A lone tryptophan, set beside a cluster of acidic residues, marks the binding site on tubulin-specific chaperone A from Agaricomycetes. From there the site runs along a mostly helical surface, past a methionine, to a patch bearing arginines. The binder is an 86-residue minibinder that lays its second helix along this surface. All structures and outcomes here are computed rather than measured, so each statement about binding is a prediction drawn from a modeled interface.

Target sequence: MSDTAAIQKQLKIKSGVVQRLAKEAKLYIKETGQLTTRKAKLVADGAEEWDIKNATKMVDESEKMEIDTKTRLDKAIADLKQLIVAAKEDAALKDNESLLKAEETINNATA

Starting binder sequence: SDDDSDPNSASARRRRGEPLTKADKKRIRLETLSLMLARNLPNYPFVLLDAADGVETDPAKVAAKASELAAKIVSNIQQIAEVKAN

In silico complex, binder last:
């Protein structure tokens, strides 16, 4: 497989990983908001300590998943950025659709 | 679920200084357990996808996460059954 073809394949793969992790990061943010709202309501309603403790644990676990997913996303973005730099030095990849899509993926994931 | 517009809701009773009923406590407990279960079930596929995508490459870590999730799911189902029986 040529270096050009190998770079093109890796652009597609790494862009897919970034897209999936970015979607997951958004899902955990939404989940944390919903769990935080529920915990606050249980506290206000005077729910039993067992339910408040477990609602708190669910918020804490969701927040940890946000951080973990963000860490993995940042690494995937950094890896894709390095590949984009290498791809831009290859004249055969000028205006390549996978390269343009990888740059769009970075912009969407970091906006 | 607890609807703030319902005058018999837990929120409405709390605003009037009224305590939670036994039925409220059971409903909240089943809801808490159901949310815990609903959160754990989808995480099993995500562990596998991380391994398939090369995000996590250590098979021992994958197995440990999968085993931990399975244990949480089983325990959660047992607790739901206990609440429904009492």

Each design makes one change to the running best and is compared with it. The starting binder is the first running best.

## Design 1: position 29

Changing R to L at position 29, in the binder's second helix, is computed to be strongly unfavorable. In the starting binder, R29 forms salt bridges with target E48 and D51 and lies against target W50 and D51. The leucine variant cannot be placed on the target with confidence, so its contacts are unknown. A plausible reading is that a short, branched, uncharged side chain is a poor match for this acidic patch. The starting binder remains the running best.

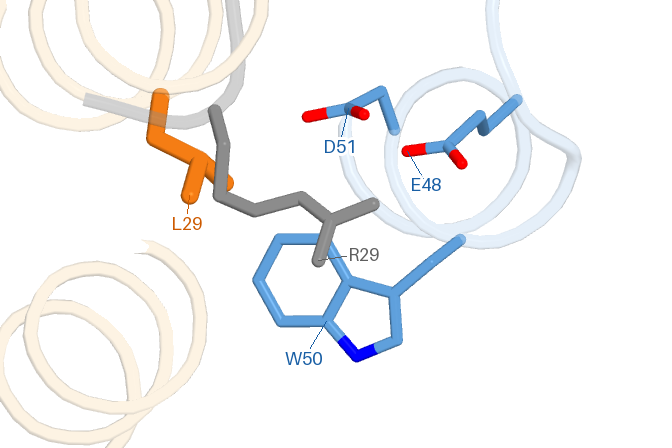
R to L at position 29, with the variant laid onto the earlier design's pose, showing the old side chain in gray, the new one in orange and target E48, W50 and D51 in blue. Throughout, dashed lines are the polar contacts of just the one model drawn; the description keeps to bonds found in a majority of the models.

## Design 2: position 25

K to R at position 25, one turn earlier in the same helix, is expected to make little difference. The lysine rests against target E48, and the arginine keeps that contact while adding a salt bridge to it. An ion pair near the edge of an interface may gain little over contact with water, which could explain the flat result. The change is not kept.

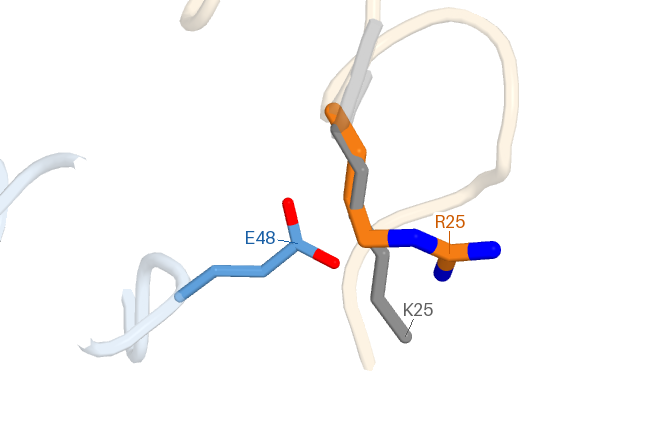
K to R at position 25, beside target E48.

## Design 3: position 39

The change of R to Q at position 39, midway along the second helix, is computed to be favorable. The arginine forms salt bridges with target E31 and E61 and contacts target E31, L35 and M58. The glutamine instead hydrogen-bonds to target E31 and to the backbone of target M58, while sitting against M58 and E61. Elsewhere, binder D2 gains a salt bridge with target K41, and the backbone of binder I28 gains a hydrogen bond to target R38.

The shorter, neutral amide may fit between the helices more easily, satisfying polar partners without the cost of burying a charge. This design becomes the running best, and Q39 is carried forward.

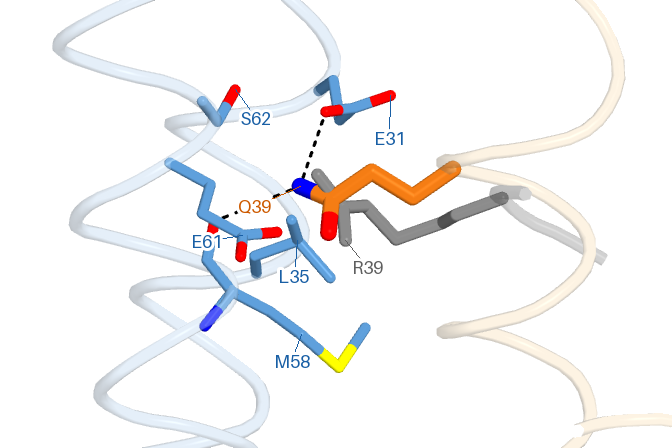
R to Q at position 39, among target E31, L35, M58, E61 and S62.

## Design 4: position 49

L to Y at position 49, toward the far end of the second helix, is expected to hurt. Both side chains lie against target R20, and the tyrosine picks up no new partner. The contacts therefore do not explain the loss, although the larger, rigid ring may be harder to accommodate. The running best keeps L49.

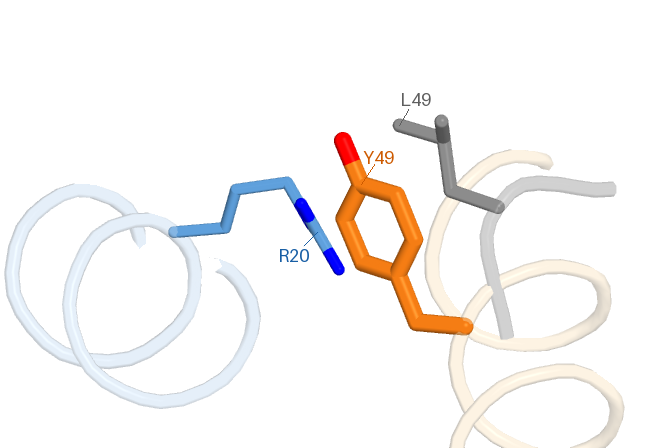
L to Y at position 49, next to target R20.

## Design 5: position 14

In the binder's first helix, R to I at position 14 is computed to be neutral. Isoleucine contacts target D45, as the arginine does. Binder D2 no longer rests against target K41, but it also moves away from the like charge of target D45. The contact made by position 14 does not appear to need a positive charge. The running best is unchanged.

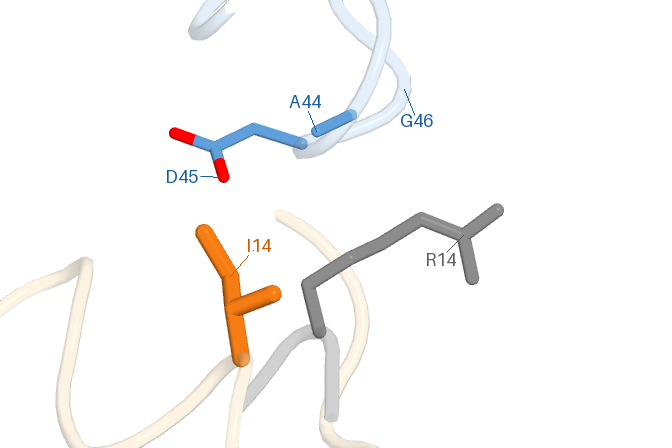
R to I at position 14, with target A44, D45 and G46.

## Design 6: position 10

A to G at position 10, also in the first helix, is expected neither to help nor to hurt. Neither residue holds a steady contact with the target. Binder D2 loses its packing and salt bridge with target K41, along with its closeness to target D45, which suggests that these contacts of the binder's N-terminal loop contribute little on balance. The glycine is not carried forward.

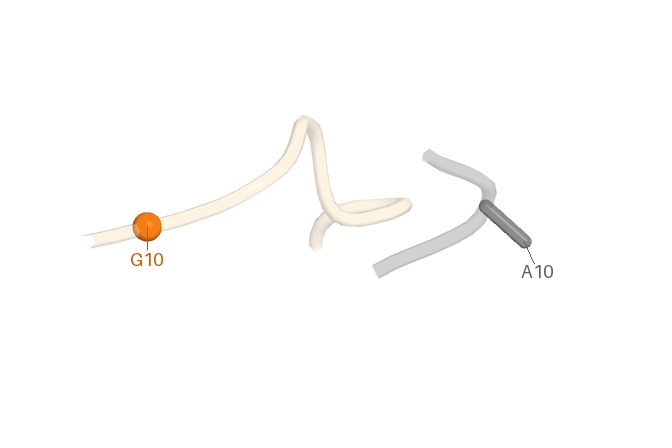
A to G at position 10, with the old binder laid onto the new pose and no target residue near enough to be drawn.

## Design 7: position 36

M to N at position 36, in the second helix, leaves predicted binding about the same. The methionine lies across target N54 and M58, whereas the asparagine hydrogen-bonds to N54 and still reaches M58. Binder T32 gains a contact with target N54, and the backbone hydrogen bond from binder I28 to target R38 is lost. The gains and losses seem to offset each other, and the running best retains M36.

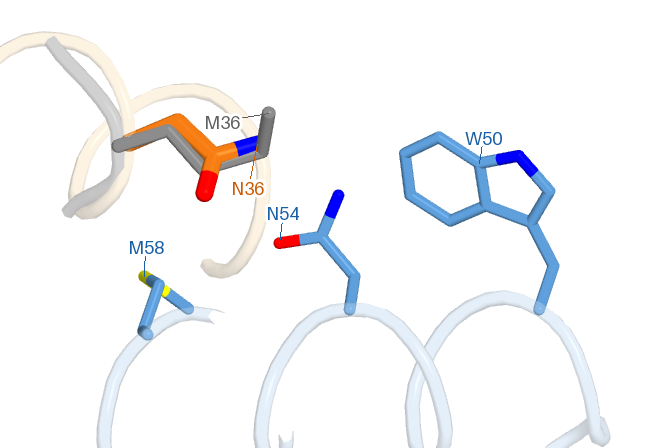
M to N at position 36, facing target W50, N54 and M58.

## Design 8: position 29

Changing R to K at position 29 is computed to have little effect. The lysine stays against target W50 but lacks the arginine's salt bridges with target E48 and D51. Set beside the large predicted loss with leucine, this suggests that those particular bridges are dispensable. What seems to count is a long, positively charged side chain that can lie along the tryptophan and complement the surrounding acids. R29 stays in the running best.

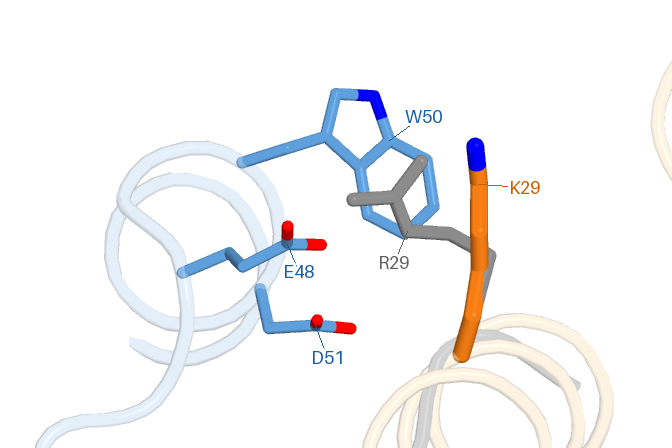
R to K at position 29, with target E48, W50 and D51.

## Design 9: position 25

K to M at position 25 is expected to hurt severely. Methionine still contacts target E48, but the binder shifts on the target, and binder D2 loses its packing and salt bridge with target K41 and its proximity to target D45. The same D2 contacts disappear without penalty in design 6, so they are an unlikely cause. The loss may reflect the altered pose, though the contacts do not show why methionine brings it about. The change is discarded.

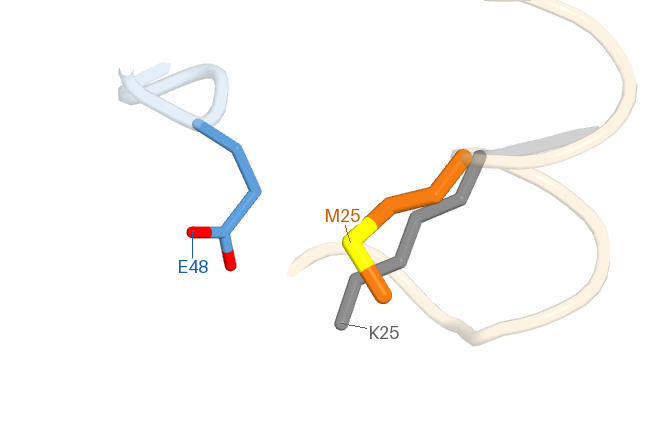
K to M at position 25, next to target E48.

## Design 10: position 10

A to I at position 10 is expected to help. Where alanine has no steady partner, isoleucine just grazes target D45. Meanwhile, binder S11 loses a hydrogen bond to target K41, and binder L20 loses its contact with target A47. The larger side chain may alter how the first helix settles at the edge of the site, but so light a touch does not fully account for the gain. This design becomes the running best, carrying I10 and Q39.

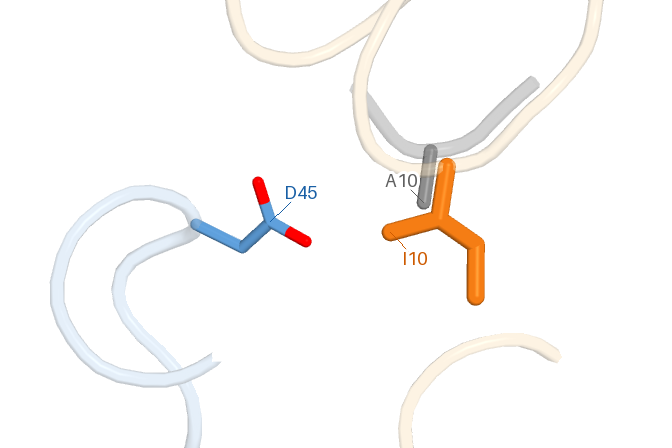
A to I at position 10, near target D45.

## Design 11: position 49

The effect of L to A at position 49 is computed to be negligible. Alanine maintains the contact with target R20 despite its smaller size. Together with the tyrosine result, this suggests that the position gains little from bulk and can be harmed by too much of it. The running best continues with L49.

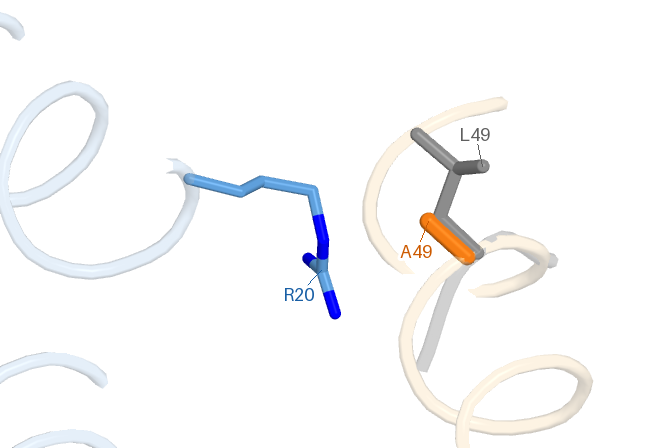
L to A at position 49, beside target R20.

## Design 12: position 25

With K to S at position 25, predicted binding is essentially unchanged. Serine only brushes target E48, against which the lysine rests. Neither a positive charge nor close contact with E48 seems necessary here, so the penalty for methionine probably arises from something other than lost charge, perhaps its long nonpolar side chain. The serine is not kept.

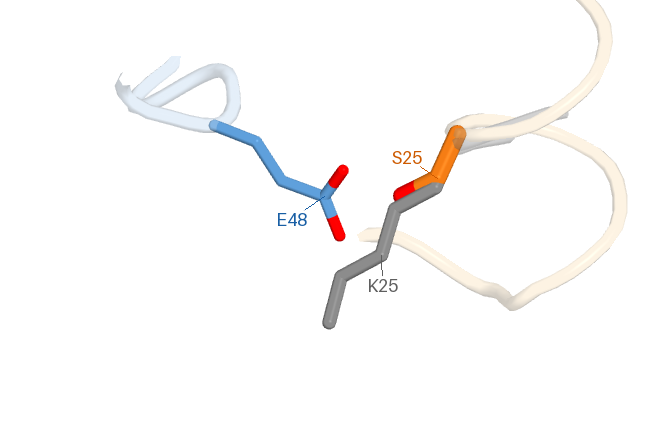
K to S at position 25, near target E48.

## Design 13: position 45

P to I at position 45, within the second helix, is computed to be favorable. Neither residue makes a lasting contact with the target, and the only difference elsewhere is that binder D2 no longer sits near target D45. That also happens in neutral designs, so the contacts leave the gain unexplained.

Proline lacks the backbone amide hydrogen that a regular helix uses, and replacing it may steady the helix that carries most of the interface. The design becomes the running best, with I10, Q39 and I45.

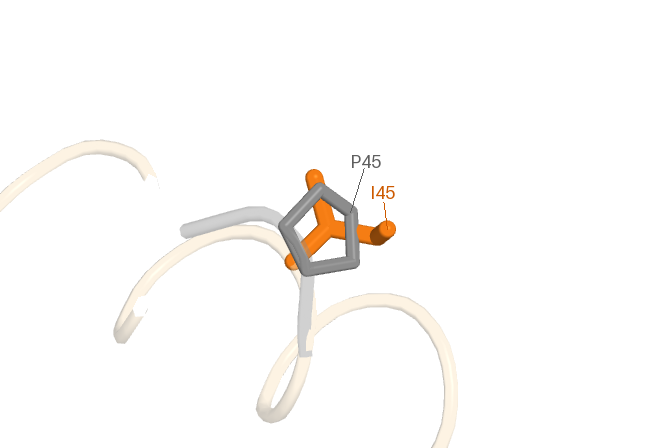
P to I at position 45, with no target residue close enough to be shown.

## Design 14: position 32

Changing T to Y at position 32, in the second helix, is computed to be unfavorable. The threonine hydrogen-bonds to target R38 and D51 and nestles against target W50 and D51. The tyrosine gives these up, bonding to the backbone of target R38 and contacting target L42, A55 and M58. Binder I28 loses its backbone hydrogen bond to target R38 and its contact with target A47, while binder D4 gains a salt bridge with target K41.

The added nonpolar contact apparently does not repay the loss of a compact polar network at the center of the site. The running best keeps T32.

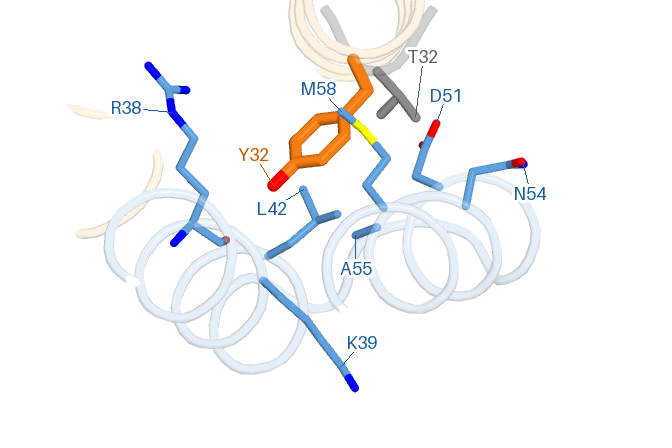
T to Y at position 32, surrounded by target residues including R38, L42, D51, A55 and M58.

## Design 15: position 35

L to R at position 35 of the binder, in the second helix, is expected to be neutral. Both side chains lie against target R38 and M58, although the arginine brings its positive charge close to R38. Its aliphatic stem may stand in for leucine while water screens the charged tip. The running best stays as it is.

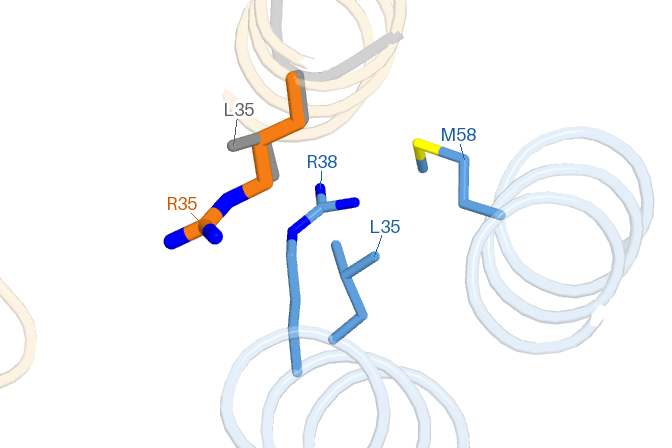
L to R at binder position 35, opposite target L35, R38 and M58.

## Design 16: position 31

One turn earlier in the binder, E to W at position 31 is computed to be neither favorable nor unfavorable. The glutamate both contacts target R38 and forms a salt bridge with it, whereas the tryptophan keeps only the contact. An aromatic ring can interact well with arginine, which may make up for the missing ion pair. Binder E31 is retained.

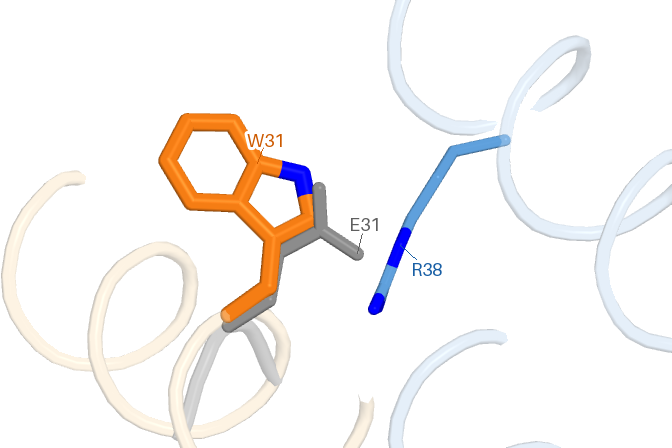
E to W at binder position 31, beside target R38.

## Design 17: position 25

K to R at position 25, now in a binder carrying I10, Q39 and I45, is expected to leave binding about where it is. As in design 2, arginine preserves the contact with target E48 and adds a salt bridge. The agreement across both backgrounds suggests that this bridge is worth little. The change is not adopted.

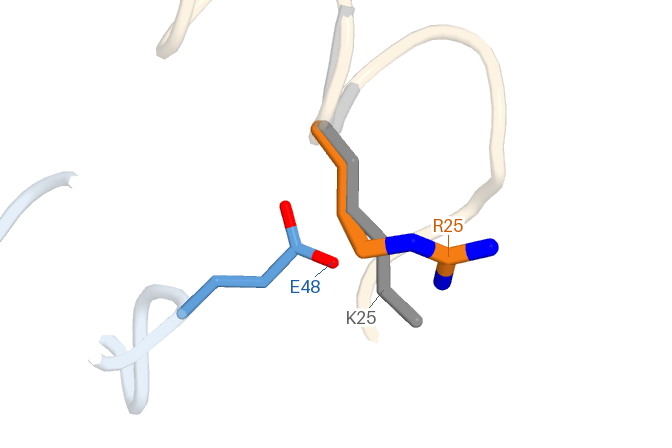
K to R at position 25, shown with target E48.

## The best design

Design 13 ranks highest in the series. It differs from the starting binder by A to I at position 10, R to Q at position 39 and P to I at position 45. Its predicted binding is far better than that of the start, and its interface is modeled with confidence.

Final binder sequence: SDDDSDPNSISARRRRGEPLTKADKKRIRLETLSLMLAQNLPNYIFVLLDAADGVETDPAKVAAKASELAAKIVSNIQQIAEVKAN

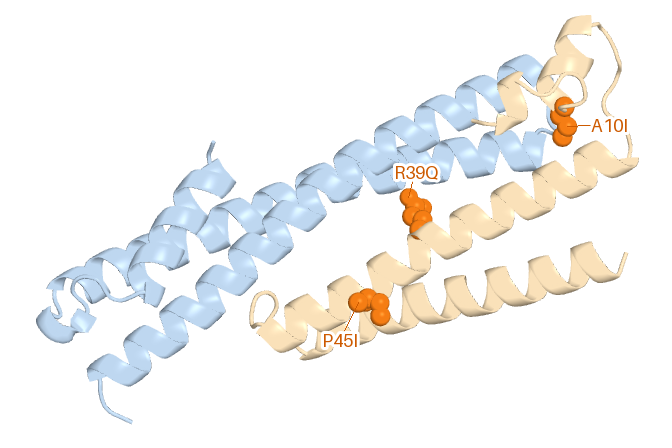
The whole final complex, with the target in pale blue, the binder in pale orange and the side chains that differ from the start as orange spheres.

## What the target wants from a binder

The predictions favor a long helix anchored around target W50, D51 and R38. There, binder position 29 suits a long cationic side chain, arginine or lysine, and position 32 suits a small hydrogen-bonding residue such as threonine. At binder position 39, facing target E31, M58 and E61, neutral glutamine is preferred to arginine despite the nearby acids. Isoleucine is favored over proline at position 45 and over alanine at position 10, with little or no direct contact in either case.

Binder positions 31, 35 and 36 cover target R38, N54 and M58, and each tolerates a quite different side chain that still reaches the same partners. At the far end of the final model, binder N43 hydrogen-bonds to target Y28, binder F46 lies against target E24 and Y28, and binder D50 and D53 pair with target R20, with D50 also reaching target R72. These last binder positions are not varied, so their importance is untested.

The predictions argue against leucine at binder position 29, methionine at 25 and tyrosine at 32 or 49. They favor keeping position 25 polar and position 49 modest in size, and they give no reason to pursue a salt bridge to target E48 for its own sake.